# Shaping a nanobody against an ester cyclase

The starting design is a nanobody, a single antibody domain, seated against a mostly helical face of an ester cyclase from the Terrabacteria group. The structures and binding effects described here may be believable, but all are computed and none is measured.

Target sequence: MSTEENKDLVQRYIATWNSGDLEGMAEFWSPDMVHHTRMGSHGFESVLTIVSDFMRAFPDLRFTIEDILADGDRVATRMTATGTHTGSYMGKEATGNKVSCSVFGVARVQDGKLVEHWGVTDELHLMEQVGLVPEEYLAAMA

Starting nanobody: DVQLQASGGGSVQAGGSLRLSCVASQNRILRLLGGWYRQVPGSQRERVALIILKHPKYAGSVEGRFTISRDNAKNSIYLQMNNLKPEDSAVYYCRAFRLNDYWGQGTQVTVSS

This is the structural model for those sequences.
């Protein structure tokens, strides 16, 4: 697939996520996909769990693509994620707070599917917004 | 309240066949990820087969002998078990994952020599 086709695939995937269609999102994933995070490597089943945890914590979760670049079979995105904290997140019960954070990722595309992904969410910023950062650390970061 | 009901277990001689069924009480629960796991007393539950959307995956020990399938209209998944061996004897549990993880109560499969 061309780099333009690969970018289009990722844009459609993000649009499907923004519609709340979990089954539709999973149709973009290769059954043998590998997703890399700070917690290690995750297969299809683990990715479903990770996605589901975020959707429960932030049911109105929405991504805006700020930048999208492609080279070869890779697509890089810089995104803004927004939502409202209405479910449990990292043990913190719902606060009702609106949240916004950066999300970066690189996806590898093969045969019209996402086969590999490296993702980073600005989790510190997200944790600040829901009250999970201890006061002494907030003071140190000022 | 979601429930999964597994059935179709029984006793069979080695080389025989059984078909397990798992029915979900709610629509769409088995549409994303469904699966069969098995457990013998004293061991951890082990994965036998998964069906993720329309893509089946199998444990190496059952590949070629077992077939997982899904019928979305009946909210069901199935496990066709052919050429059964005594080592396939276990309680078989069905699983579904959609936002939450759901398990059935299990059905006993016993394969005699």
């Amino acid at each position: 697939m061309s780099t333009e086709e690969n970018k289009d695939l990722v844009q459609r995937y993000i649009a499907t996520w923004n519609s709340g269609d979990l089954e539709g999102m999973a149709e973009f994933w290769s059954p043998d996909m590998v997703h890399h995070t700070r917690m290690g490597s995750h297969g299809f089943e683990s990715v479903l769990t990770i996605v589901s945890d975020f959707m429960r914590a932030f049911p109105d979760l929405r991504f805006t693509i700020e930048d999208i670049l492609a080279d070869g079979d890779r697509v890089a995105t810089r995104m803004t994620a927004t939502g409202t904290h209405t479910g449990s997140y990292m043990g913190k019960e719902a606060t009702g707070n609106k949240v916004s954070c950066s999300v970066f990722g690189v996806a590898r595309v093969q045969d019209g599917k996402l086969v590999e992904h490296w993702g980073v969410t600005d989790e510190l910023h997200l944790m600040e917004q829901v009250g999970l950062v201890p006061e002494e650390y907030l003071a140190a970061m000022a | 309240d979601v429930q999964l009901q597994a059935s179709g277990g029984g006793s069979v001689q080695a080389g025989g066949s059984l078909r397990l069924s798992c029915v979900a009480s709610q629509n769409r629960i088995l549409r994303l990820l469904g699966g069969w796991y098995r457990q013998v007393p004293g061991s951890q539950r082990e994965r036998v087969a998964l069906i993720i959307l329309k893509h089946p995956k199998y444990a190496g020990s059952v590949e070629g002998r077992f077939t997982i399938s899904r019928d979305n209209a009946k909210n069901s998944i199935y496990l066709q078990m052919n050429n059964l061996k005594p080592e396939d004897s276990a309680v078989y549990y069905c699983r579904a994952f959609r936002l939450n993880d759901y398990w059935g109560q299990g059905t006993q499969v016993t394969v005699s020599s």

Residues are numbered sequentially along each chain, not by an antibody scheme. Target residues are always identified as such, and all others belong to the nanobody.

All three binding loops take part. In CDR1, L32 lies against target L22, E23 and L48, while L33 meets target E45 and L48. In CDR2, I52 touches target F44, L53 covers target A26 and E27, and H55 rests on target P31. K57 hydrogen-bonds to that proline's backbone and forms a salt bridge with target D32.

In CDR3, F97 spans target L48, T49 and S52, and R98 pairs with target E23. L99 meets target L22, S52 and M55 and makes a backbone hydrogen bond with target R56. R95 and the framework residue R47 both form salt bridges with target E45.

Each candidate is made from the running best, initially this design, and compared with it.

## 1. Positions 28 and 95

What follows from R to Y at position 28 in CDR1, together with R to P at position 95 in CDR3?

Prediction: Predicted affinity is lower, and the starting design stays.

R28 only grazes target E23, whereas R95 has a salt bridge with target E45. The candidate cannot be placed reliably, so its contacts are unknown. Proline removes a charge and constrains the backbone, a plausible cost, but the two substitutions cannot be judged separately.

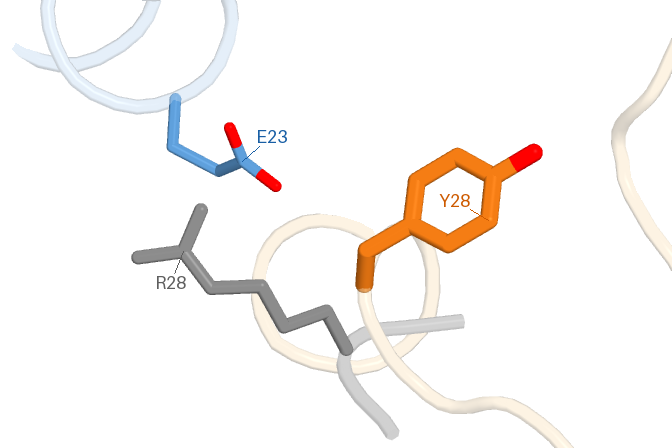
R to Y at position 28 near target E23, with the candidate laid onto the earlier pose, the old side chain gray, the new one orange and target residues blue. In every panel, a dashed line is a polar contact in that particular model; some don't hold up in repeat predictions, and the text doesn't count them.

## 2. Position 55

How does H to F at position 55 in CDR2 fare?

Prediction: The substitution is predicted to be tolerated, with no clear gain, and is not kept.

Both rings rest on target P31. Phenylalanine lacks histidine's nitrogens, so their polarity seems to matter little here.

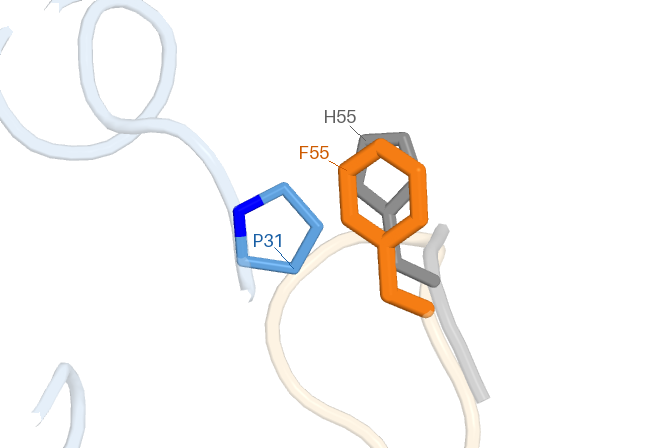
H to F at position 55, beside target P31.

## 3. Positions 53 and 98

What happens with L to G at position 53 in CDR2 and R to H at position 98 in CDR3?

Prediction: The pair is computed to be unfavorable and is dropped.

Glycine removes the side chain covering target A26 and E27. Histidine is shorter than arginine and usually neutral, a poor replacement in the salt bridge with target E23. Either loss might matter, and no dependable pose emerges to distinguish them.

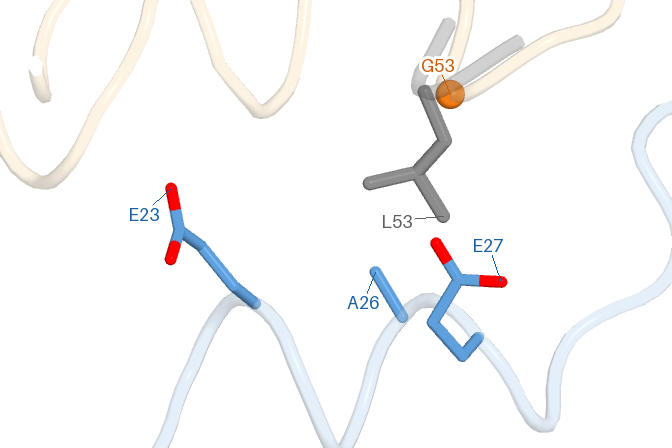
L to G at position 53, with target E23, A26 and E27.

## 4. Positions 53 and 55

What comes of L to M at position 53 combined with H to D at position 55?

Prediction: Predicted affinity is about the same, and the starting design remains the running best.

Methionine keeps a nonpolar chain where leucine meets target A26 and E27, while aspartate replaces the ring at target P31 with a negative charge near an acidic surface. A benefit and a cost could cancel, but the candidate's pose is uncertain, so this result deserves caution.

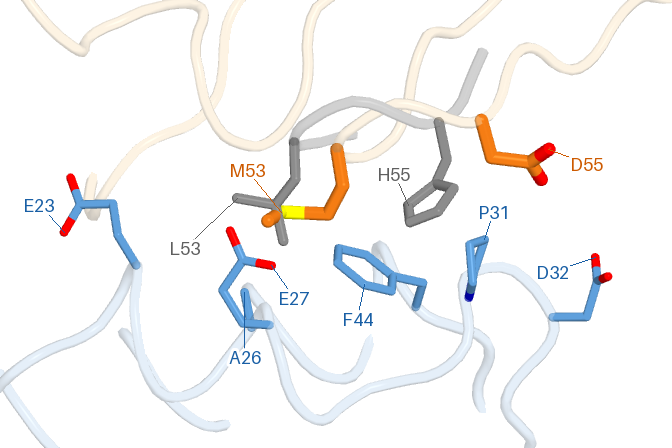
L to M at position 53 and H to D at position 55, with target A26, E27, P31, D32 and F44.

## 5. Position 32

Does L to I at position 32 in CDR1 make a difference?

Prediction: Predicted affinity is higher, and this candidate becomes the running best.

Isoleucine keeps leucine's contacts with target L22, E23 and L48 and adds target F44. The two are isomers, but isoleucine branches closer to the backbone, which may suit this largely hydrophobic patch. Elsewhere, R31 settles against target E23 and L99 against target R56, while L53 loses target A26 and L99 loses target M55.

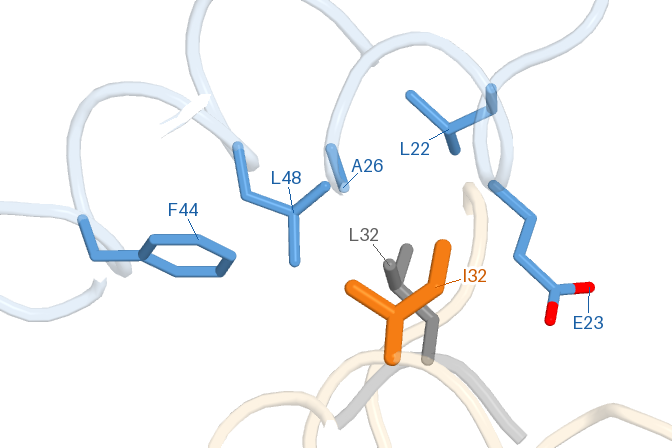
L to I at position 32, among target L22, E23, A26, F44 and L48.

## 6. Positions 54 and 55

What is the effect of K to R at position 54 with H to S at position 55, both in CDR2?

Prediction: Together they are predicted to be advantageous, and both are carried forward.

K54 has no lasting contact, but R54 forms a salt bridge with target E27, despite lying near the like charge of target K113. The small S55 still touches target P31, and L53 regains target A26. The salt bridge is an appealing explanation, although neither substitution is tested alone.

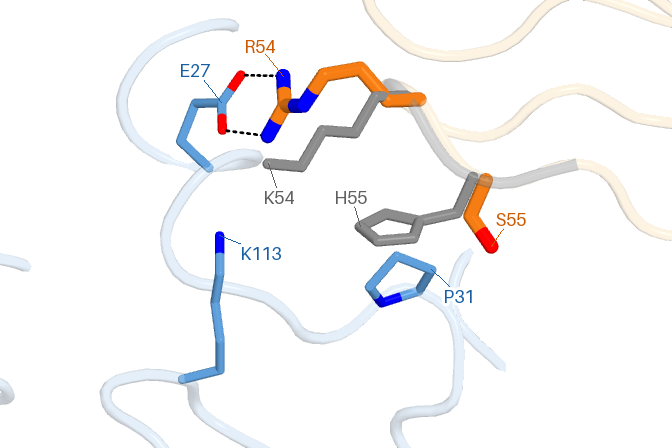
K to R at position 54 and H to S at position 55, with target E27, P31 and K113.

## 7. Position 99

How does the design respond to L to P at position 99 in CDR3?

Prediction: Predicted affinity is much lower, so L99 stays.

Leucine lies against target S52 and R56, with a backbone hydrogen bond to the latter. The proline candidate has no trustworthy pose. Proline offers less nonpolar reach and restricts the loop's shape, so it could disturb both kinds of contact.

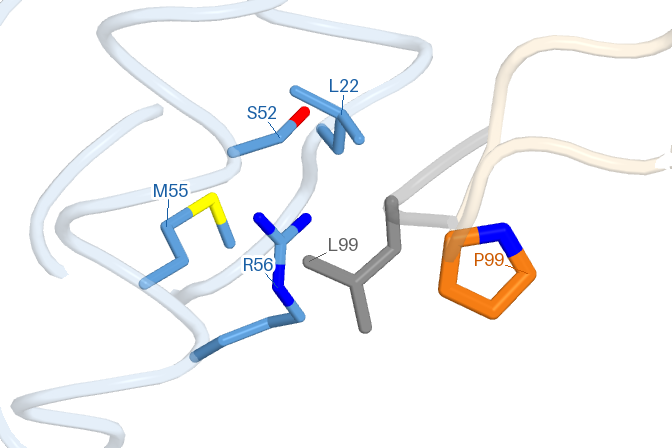
L to P at position 99, laid onto the earlier pose, with target L22, S52, M55 and R56.

## 8. Position 32

With CDR2 now altered, what does I to L at position 32 do?

Prediction: The reversal is computed to be strongly unfavorable, and I32 is retained.

In the running best, isoleucine reaches target L22, E23, A26, F44 and L48. Leucine misses target A26 and F44. R31 also loses its packing with target E23, I52 with target P31 and L99 with target R56, although K57 gains a hydrogen bond to the backbone of target P31. The shape at position 32 appears to influence how all three loops sit.

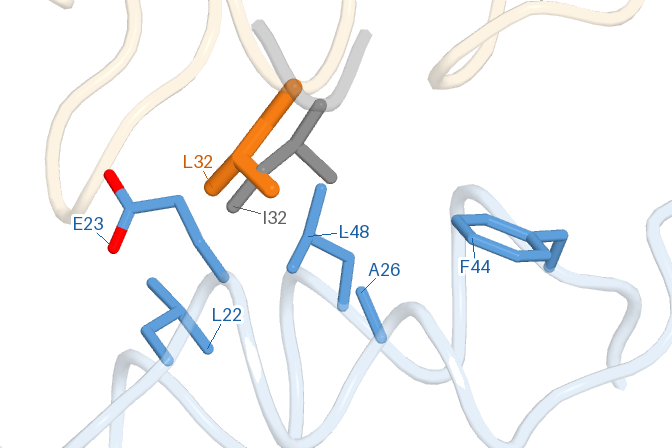
I to L at position 32, among target L22, E23, A26, F44 and L48.

## 9. Position 53

Where does L to R at position 53 lead?

Prediction: It is predicted to be damaging and is not adopted.

Leucine touches target A26, E27 and F44. Arginine keeps target A26 and E27, adds target P31, hydrogen-bonds to the backbone of target A26 and W29, and forms a salt bridge with target E27. However, it gives up target F44 and takes over from R54 as the charge near target K113. The new polar contacts may not repay the lost hydrophobic contact and the cost of stripping water from a charge.

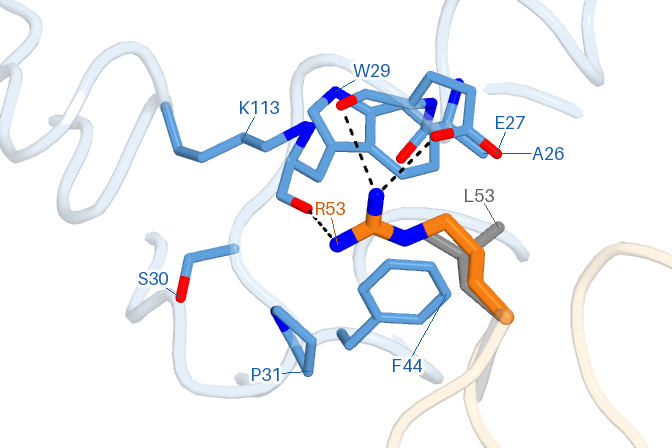
L to R at position 53, with target A26, E27, W29, P31, F44 and K113.

## 10. Position 99

What about L to N at position 99?

Prediction: This candidate has far lower predicted affinity and is set aside.

Asparagine is near leucine in size and, unlike proline, keeps an ordinary backbone, yet again no reliable pose is found. Taken together, the two candidates suggest that leucine's nonpolar side chain against target S52 and R56 matters in its own right.

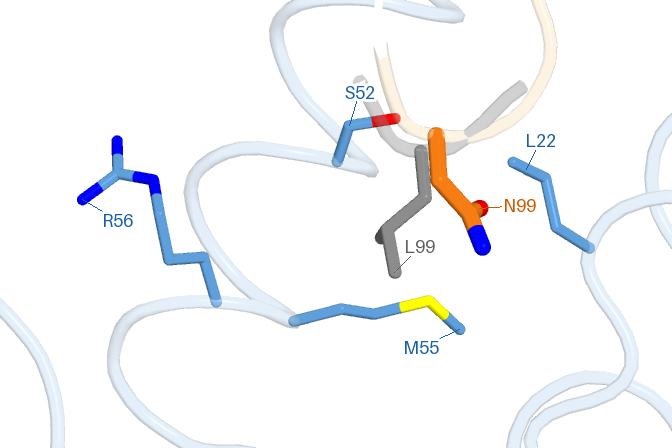
L to N at position 99, with target L22, S52, M55 and R56.

## 11. Position 98

What does R to H at position 98 do on its own?

Prediction: Little changes in predicted affinity, and the running best keeps R98.

The salt bridge and packing with target E23 disappear, leaving histidine just brushing target L22 and E23, while L99 gains contact with target L22. That salt bridge seems dispensable. This casts suspicion on the glycine in candidate 3, though the surrounding design has since changed.

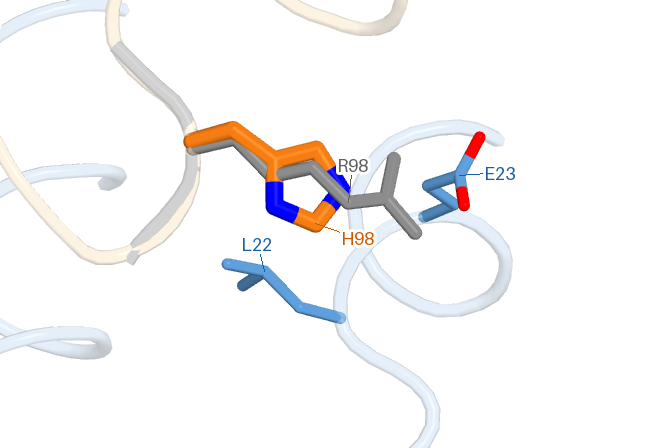
R to H at position 98, near target L22 and E23.

## 12. Position 53

How does L to M at position 53 fare alone?

Prediction: The substitution is computed to be favorable and joins the running best.

Methionine touches target A26, E27 and F44, just as leucine does, so the contacts do not explain the gain. Its flexible, unbranched chain may simply fit the same space more comfortably.

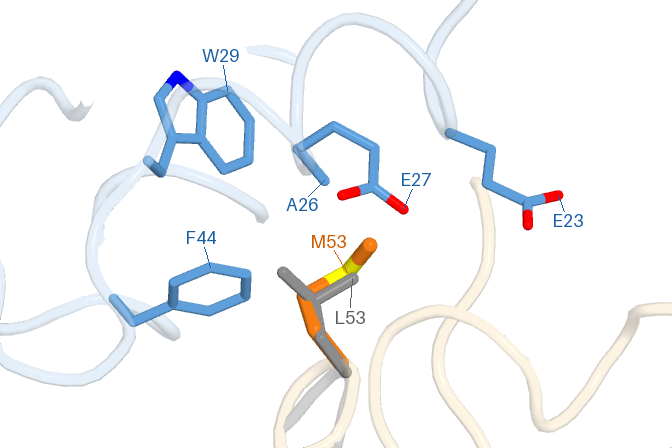
L to M at position 53, with target A26, E27 and F44.

## 13. Position 97

What results from F to Y at position 97 in CDR3?

Prediction: Predicted affinity is higher, and Y97 is carried forward.

Both rings lie across target L48, T49 and S52, and elsewhere I32 loses target A26. No new contact accounts for the improvement, though a hydroxyl may suit this partly polar stretch of helix.

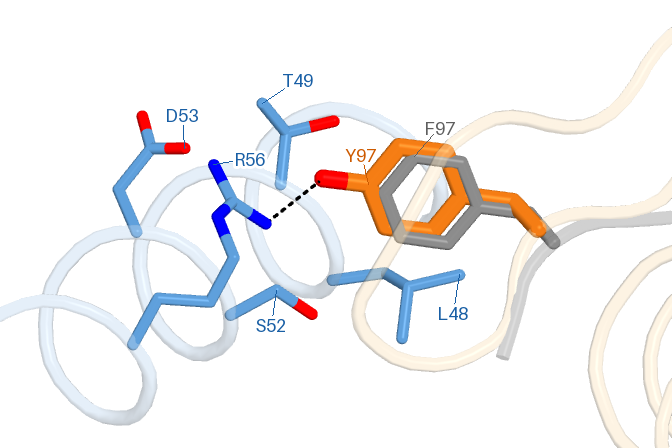
F to Y at position 97, with target L48, T49 and S52.

## 14. Position 97

And Y to Q at position 97?

Prediction: Glutamine is predicted to be tolerated, but it does not displace tyrosine.

It keeps target L48, trades packing against target T49 for a hydrogen bond, and leaves target S52. Meanwhile I32 regains target A26, R95 lies against target E45, and R98 gains a backbone hydrogen bond with target S52 while losing its packing with target E23. These exchanges may balance, and an aromatic ring seems optional.

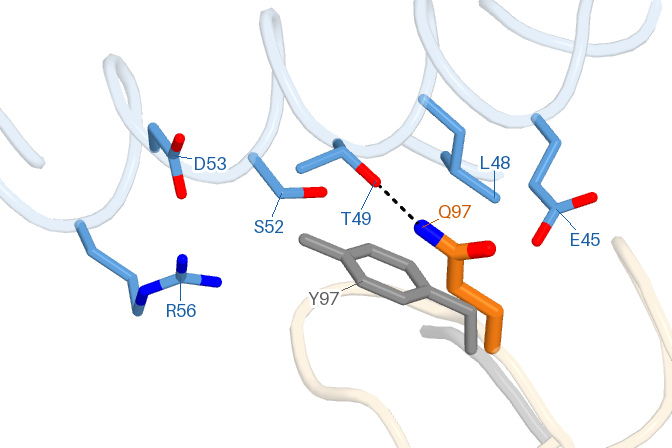
Y to Q at position 97, with target E45, L48, T49 and S52.

## 15. Positions 34 and 97

What follows from G to S at position 34 in CDR1, together with Y to L at position 97?

Prediction: The combination is predicted to be advantageous and becomes the running best.

Neither glycine nor serine at position 34 has a stable target contact, and L97 keeps only target L48. Salt bridges from R31 to target E23 and from R47 to target E45 are lost, so the contacts offer no explanation. Serine might steady the nanobody's own backbone, but this candidate cannot separate the two substitutions.

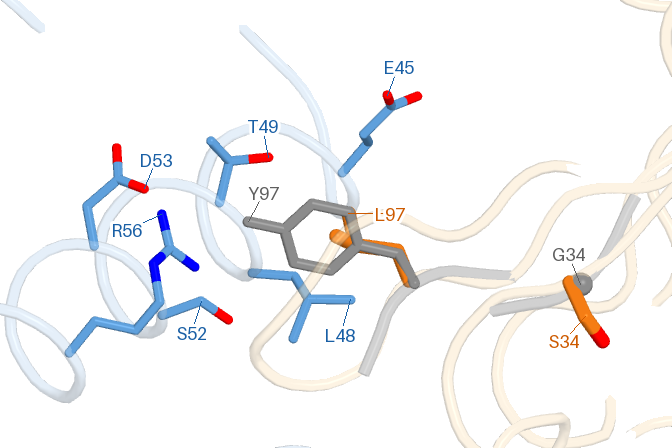
G to S at position 34 and Y to L at position 97, with target L48, T49 and S52.

## 16. Position 32

What is the outcome of I to W at position 32?

Prediction: It is computed to be highly unfavorable, and I32 stays.

Tryptophan keeps target L22, E23 and L48 and reaches target V51, but misses target F44. R47 recovers its salt bridge with target E45, while R31 loses packing with target E23, I52 with target P31 and L99 with target S52. The bulky ring probably shifts the loops. Like leucine, it is hydrophobic but seems to have an unsuitable shape.

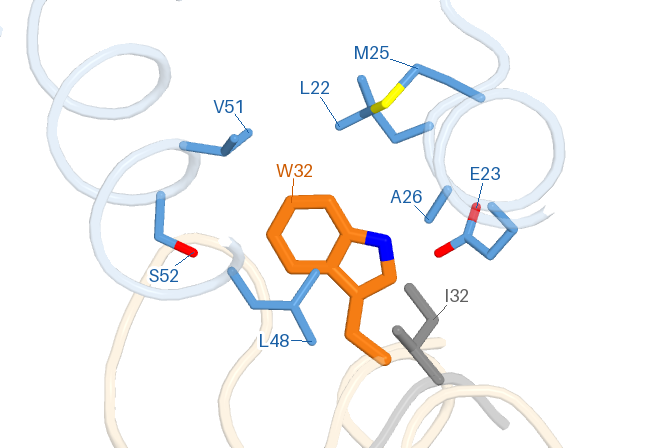
I to W at position 32, with target L22, E23, L48 and V51.

## 17. Position 97

With S34 in place, what does L to Y at position 97 do?

Prediction: Predicted affinity is essentially unchanged, and L97 remains.

Tyrosine keeps target L48, restores target T49 and S52, and adds a hydrogen bond to target R56, all without a clear benefit. Since the two residues fare alike here, the gain in candidate 15 more likely comes from S34.

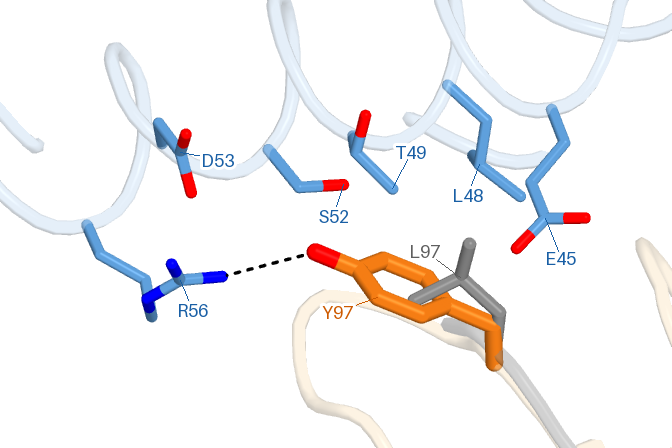
L to Y at position 97, with target L48, T49, S52 and R56.

## What this target wants from a binder

The overall best is candidate 15, with a confidently modelled interface and much higher predicted affinity than the start. It carries L to I at position 32, G to S at 34, L to M at 53, K to R at 54, H to S at 55 and F to L at 97.

Final nanobody: DVQLQASGGGSVQAGGSLRLSCVASQNRILRILSGWYRQVPGSQRERVALIIMRSPKYAGSVEGRFTISRDNAKNSIYLQMNNLKPEDSAVYYCRALRLNDYWGQGTQVTVSS

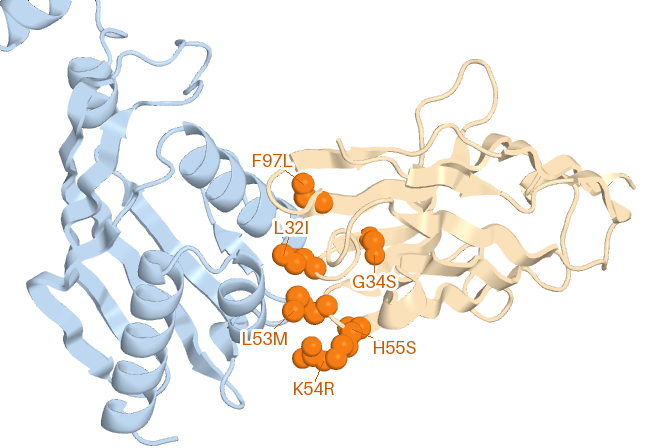
The whole final complex, with the target pale blue, the nanobody pale orange and side chains that differ from the start as orange spheres.

The predictions favor well-fitted nonpolar side chains at three positions. Position 32 prefers isoleucine, which reaches target F44 as well as target L22 and L48. Position 53 prefers methionine, lying over target A26, E27 and F44. Position 99 prefers leucine, against target S52, M55 and R56. L33 and I52 add to this surface but are never varied.

Around them, the modelled interface pairs positive side chains with the target's acids: R28 and R98 with target E23, R54 with target E27, K57 with target D32 and R95 with target E45. Not every pair is essential, as histidine at position 98 shows. Position 55 accommodates a ring or, alongside R54, a serine. Position 97 accepts tyrosine, glutamine or leucine, all touching target L48, and serine appears helpful at position 34 without a steady target contact.

The predictions argue against leucine or tryptophan at position 32, arginine at 53, and proline or asparagine at 99. Glycine at 53 and proline at 95 are suspect, though each is seen only with another substitution. Throughout, they favor a close fit at the hydrophobic positions over simply adding contacts.